Student: What is the target, and where does the binder sit?

Tutor: It is a RelE/ParE family toxin from a type II toxin-antitoxin system in Bacillota. The site is mostly helical, bordered by strands and loops. Plausible as they may seem, all structures and binding effects here are computed, not measured.

Student: The target sequence is: MYNILFYEDEEGNRPVESFINQLDVAALNNKNARVQLEQIIYCLNRLEDKGTRAGEKFTKRISGEIWELRPGNNRILFFGWNGNHFVLLHHFAKTTQKTPPREIVIARRRMDNWLARNGRSD

The starting minibinder is: DDDDDEPVPLSHYLWILTLARHAMARFAAAHPGELDSPRGRELRAILEFLERNRGERRLSRRRRERYKAILAEQ

Backbone model:
């Protein structure tokens, strides 16, 4: 079992959590939002159960320590921390087959910020 | 742990929260003006608990199963 954490910046903002919460509220009256939320919950469950061994449908290594969770047409970039944790760094909507470099830059900057503030023990 | 001491996985917490919001929305639509009925108070209590505990996600397996049963009654 892996534990999933949300990246939080120095001001307390949690961008991925905020996106999921907005989607959860929208799901009450929007079927497309409900489908997206269900896909995210399912992929999070697979990540919690199998980690990055969940298969190419669910996870893909993108660059260095950065991985990509693949719920439908949404993408969530994450990294492994402290052996049994994953930190969700950045969300974007899929528009191309390759992850745009700008999304990777955001995720790496957030990963570096997380590690500077929270340390690394593995 | 199975009962009390460990946080519930994020996916499990989000699922229960989604069920609770859906159940409350359906109840309010089907029974306007009955939010203070026994059923309305029960749904509100579940939602309030889940919202207050969102940060730590502490939800025992027993409470999770109880909530799922209550929410399925709709």

What does S11G, in the binder's first helix, do?

Tutor: It is expected to reduce affinity greatly. Binder Ser11 hydrogen-bonds to target Glu48 through both backbone and side chain, and rests against Ile41, Leu44 and Asn45. Glycine gives no reliable pose, perhaps because it removes the hydroxyl and loosens the helix.

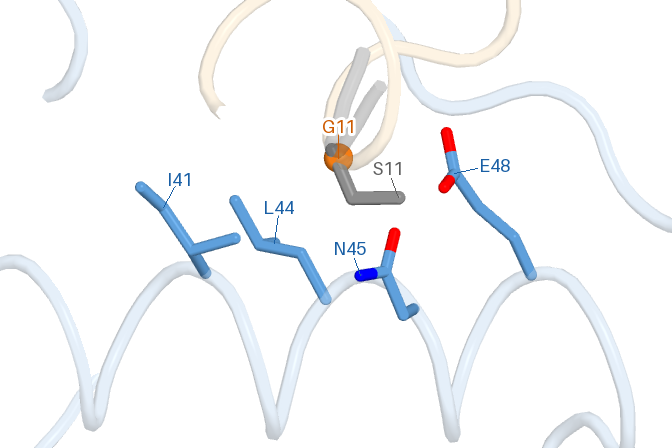
S11G is shown with the old residue gray, the new orange, and target Ile41, Leu44, Asn45 and Glu48 blue. These views use one predicted model apiece and draw its polar contacts as dashes; the text goes by what most predictions agree on, which may be fewer bonds.

Student: And S11H?

Tutor: The modelled interaction gets weaker. Histidine keeps a hydrogen bond to target Glu48, but the backbone bond goes. The binder shifts, and its Leu10 leaves target Ile4 and Phe6, suggesting the ring is too bulky for the original fit.

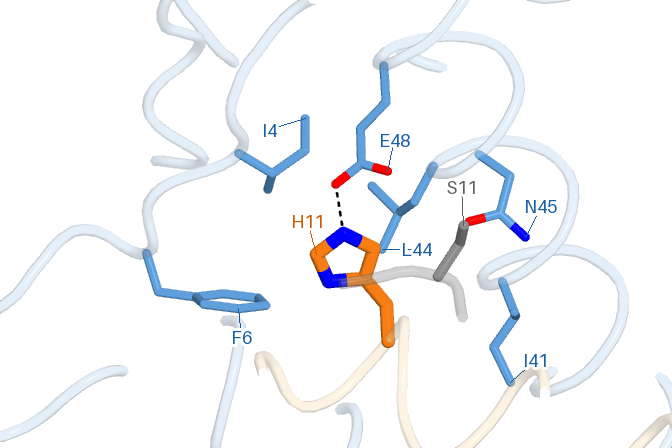
S11H is shown with target Ile4, Phe6, Leu44 and Glu48.

Student: What about L17A, further along that helix?

Tutor: Predicted affinity is essentially unchanged. Binder Leu17 only grazes target Asp24, and alanine makes no lasting contact, so there seems little to lose. The starting sequence remains the working design.

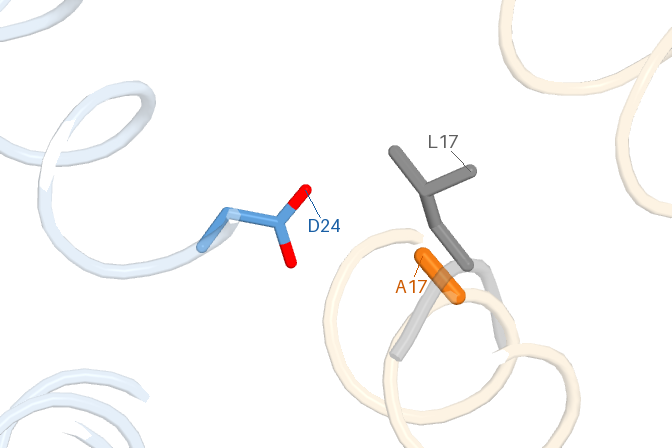
L17A appears beside target Asp24.

Student: How does L10Y/S11L/R21H/H22Y fare?

Tutor: It is far inferior by the score, with no dependable pose. It replaces binder Leu10, which nestles against target Ile4, Phe6 and Leu44, and removes both the Ser11 hydroxyl and the Arg21 salt bridge to target Asp24. No single substitution can be blamed.

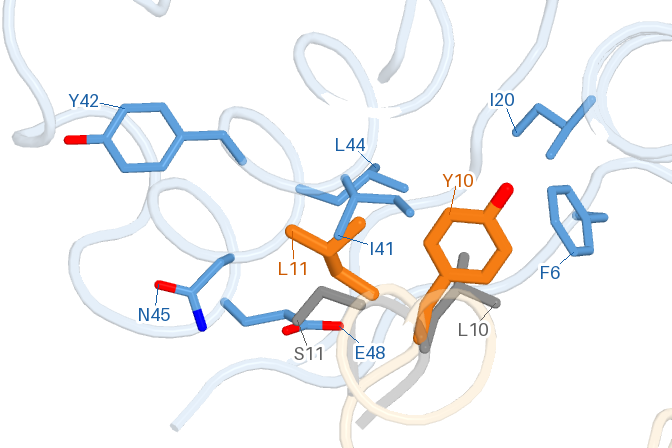
L10Y/S11L is laid onto the earlier pose, with target Phe6, Leu44 and Glu48.

Student: And S11T by itself?

Tutor: The modelled interaction gets much weaker, and the binder's placement becomes uncertain. Threonine retains a hydroxyl, so its extra methyl may crowd the spot where serine meets target Leu44, Asn45 and Glu48.

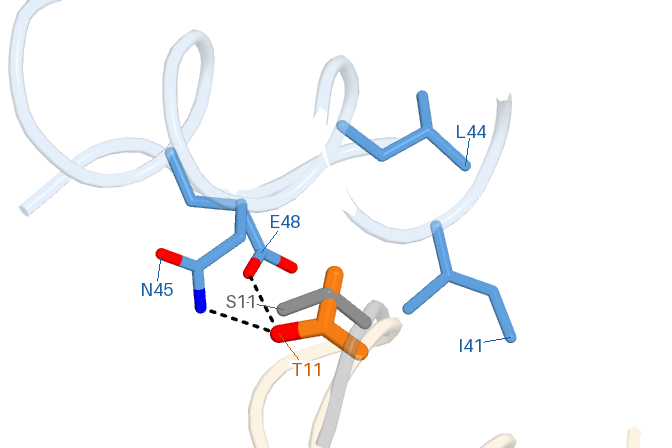
S11T is drawn with target Ile41, Leu44, Asn45 and Glu48.

Student: What happens next door with H12D?

Tutor: It is expected to enhance affinity, and becomes the working design. Binder His12 merely brushes target Asn45, and aspartate has no steady contact, though binder Arg21 gains a hydrogen bond to target Asn21. Local contacts don't explain the gain; aspartate may stabilize the start of the helix.

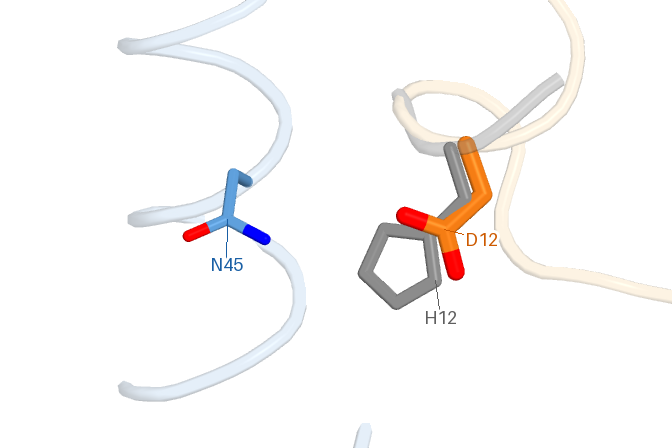
H12D appears with target Asn45.

Student: And H22R, later in that helix?

Tutor: This variant is superior by the score and is carried forward. Binder His22 leans on target Leu28; arginine keeps that contact, lies against Arg34 and forms a salt bridge with Glu38. The bridge plausibly outweighs repulsion from target Arg34.

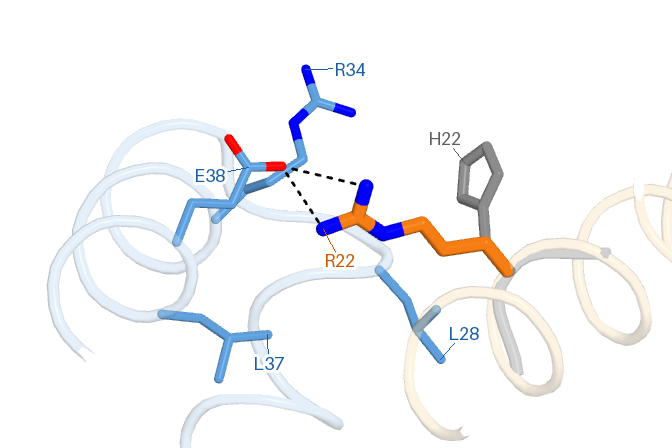
H22R is shown with target Leu28, Arg34 and Glu38.

Student: What comes of L10I/S11T/R21I/G55I?

Tutor: A large reduction in affinity is expected, and no trustworthy pose emerges. S11T was already damaging alone, and isoleucine cannot reproduce binder Arg21's polar bonds to target Asn21 and Asp24, but the contributions cannot be separated here.

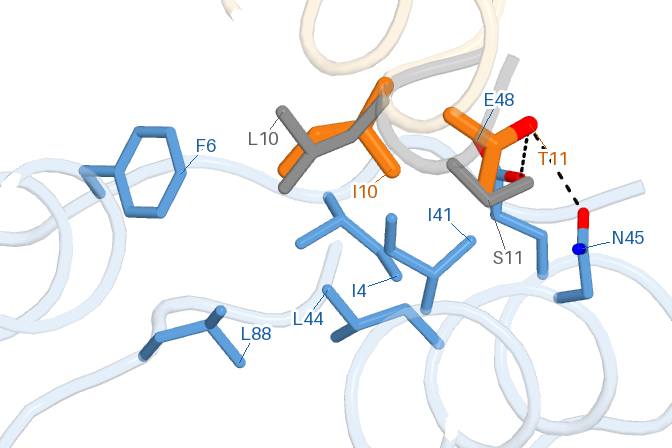
L10I/S11T is drawn with target Ile4, Phe6, Leu44 and Glu48.

Student: And P9N/L17Y/R22D/G55I?

Tutor: By the score it is far inferior, with its placement unresolved. In the working design, Pro9 touches target Met1 and Arg22 pairs with target Glu38. Aspartate could repel that glutamate, although the other substitutions may matter too.

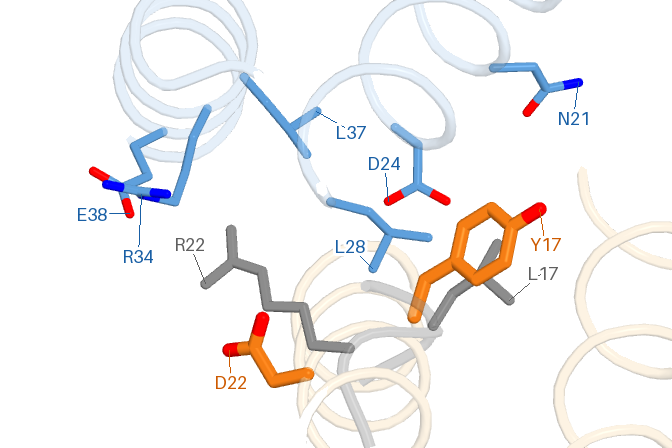
L17Y/R22D is shown with target Asp24, Leu28, Arg34 and Glu38.

Student: How about P9Y/S11N/R22W/R57F?

Tutor: The modelled interaction weakens sharply, leaving no convincing pose. The binder gives up its small Ser11, its Arg22 salt bridge, and the loop Arg57 side chain that hydrogen-bonds to target Ile4's backbone. Any of these could contribute.

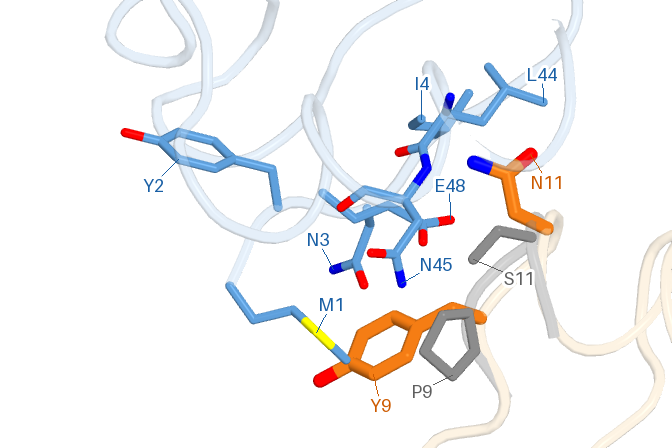
P9Y/S11N is overlaid on the earlier pose, with target Met1, Ile4, Asn45 and Glu48.

Student: What does L10M/L17A/A25V/R54Y do?

Tutor: It is expected to reduce affinity greatly. Binder Met10 keeps target Ile4 and Phe6 but loses Leu44, while Val25 touches target Leu28 as alanine did. In the binder's second helix, Tyr54 meets target Phe6 and hydrogen-bonds to Glu17, but lacks arginine's salt bridge to Glu17 and bond to Asn21. Poorer packing and lost charge pairing may both count.

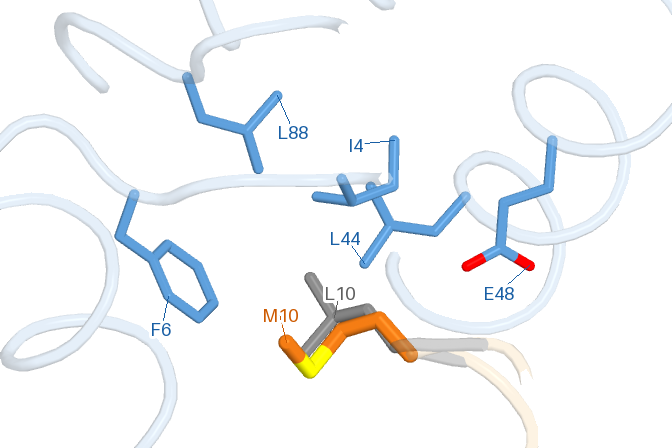
L10M appears with target Ile4, Phe6, Leu44 and Glu48.

Student: And R54L alone?

Tutor: That variant is inferior by the score. Leucine lies against target Phe6 and Glu17 but forms neither the Glu17 salt bridge nor the Asn21 hydrogen bond. Nonpolar contact apparently cannot make up for them.

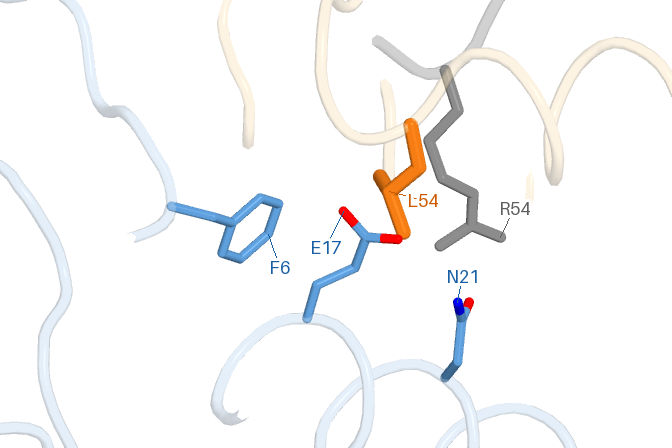
R54L is drawn with target Phe6, Glu17 and Asn21.

Student: What about L10D?

Tutor: The modelled interaction becomes far weaker, with no settled pose. Leucine sits among target Ile4, Phe6 and Leu44. Aspartate would bring a charge into that greasy patch, close to the acidic Glu48, which is probably costly.

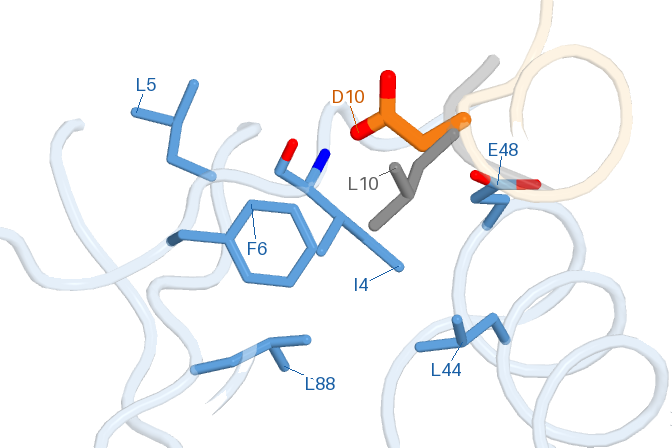
L10D is laid onto the earlier pose, with target Ile4, Phe6, Leu44 and Glu48.

Student: How does T18S/R22Q/M24F/R26A, all in the first helix, fare?

Tutor: It is expected to enhance affinity and becomes the working design. Binder Ser18 keeps threonine's hydrogen bond to target Asp24, trading contact with Leu37 for a hydrogen bond to Arg34. Binder Gln22 still touches target Arg34 without the like charge, but loses Leu28 and the Glu38 bridge. Binder positions 24 and 26 make no steady contact before or after. Better accommodation of target Arg34 may explain the gain, though no substitution is isolated.

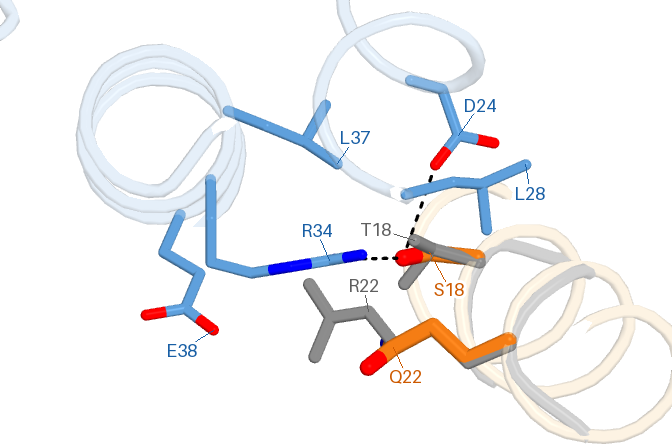
T18S/R22Q is shown with target Asp24, Arg34, Leu37 and Glu38.

Student: And L10F/L14I/A25F/E51R?

Tutor: It is far inferior by the score and cannot be placed reliably. Binder Leu14 normally fits against target Ile20 and Ile41, and binder Ala25 against target Leu28. Reshaping these along with binder Leu10 may spoil the hydrophobic fit.

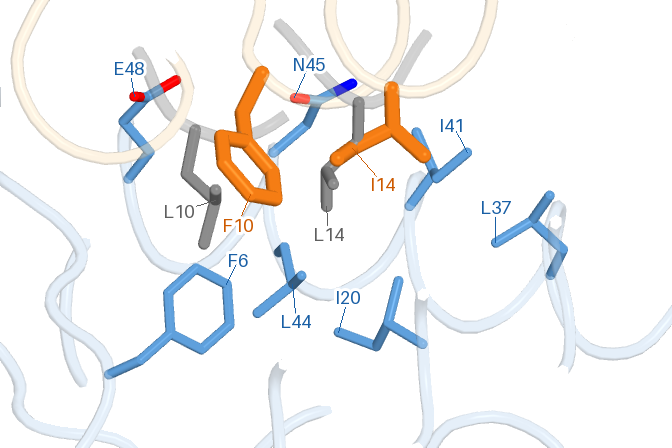
L10F/L14I is drawn with target Phe6, Ile20, Ile41 and Leu44.

Student: What does W15I, in the first helix, change?

Tutor: The modelled interaction stays about level, so the working design keeps Trp15. Both side chains contact target Ile41, suggesting that the large ring is not essential.

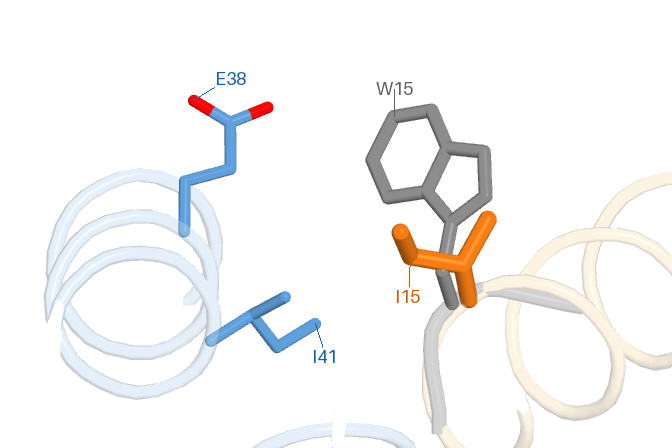
W15I appears with target Glu38 and Ile41.

Student: And P9A/L10Y/W15R/E51K?

Tutor: Expected affinity is greatly reduced, with no credible pose. Tyrosine may be too large for binder Leu10's niche, and arginine puts a charge where tryptophan met target Ile41. Their separate effects are unknown.

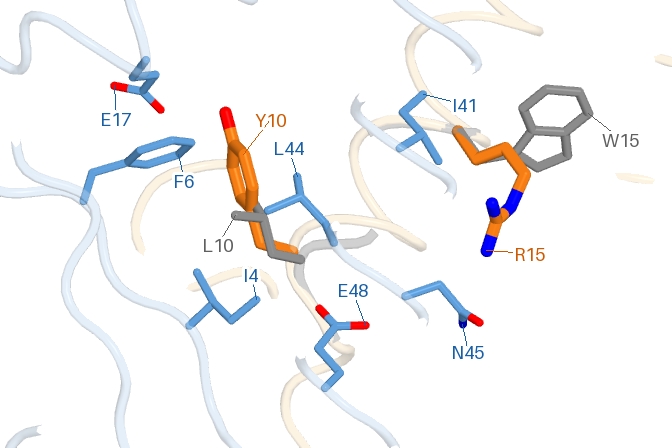
L10Y/W15R is overlaid on the earlier pose, with target Ile4, Phe6, Ile41 and Leu44.

Student: Which design is best overall?

Tutor: The one carrying H12D/T18S/H22Q/M24F/R26A relative to the start. It is far superior to the starting design by the score, and its interface is confidently predicted.

Its sequence is: DDDDDEPVPLSDYLWILSLARQAFAAFAAAHPGELDSPRGRELRAILEFLERNRGERRLSRRRRERYKAILAEQ

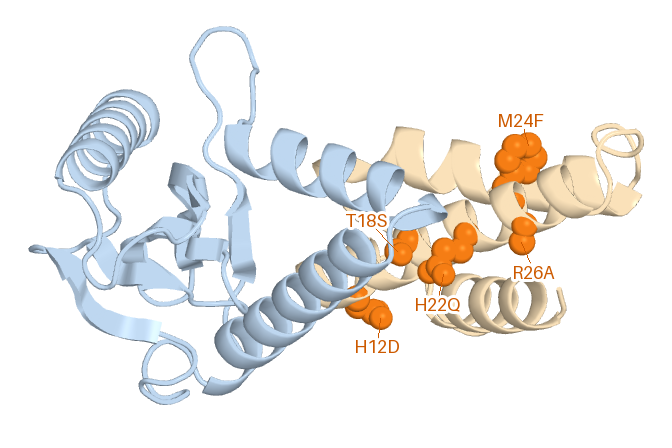
The whole final complex shows the target pale blue, the binder pale orange, and side chains differing from the start as orange spheres.

Student: So what does this target want from a binder?

Tutor: The predictions favor leucine at binder position 10, against target Ile4, Phe6 and Leu44, and serine at 11, bonded to target Glu48. They also favor arginine at 54 for target Glu17 and Asn21, and aspartate over histidine at 12. Neutral polar residues at binder positions 18 and 22 appear to suit target Arg34, though that evidence comes from a combined variant.

The best model also keeps binder Leu14 on target Ile20 and Ile41, binder Arg21 paired with target Asp24, and binder Arg57 bonded to target Ile4's backbone, none of them varied alone. Binder position 15 tolerates isoleucine, and 17 tolerates alanine. The predictions argue against aspartate at 10, leucine at 54, and glycine, histidine or even threonine at 11.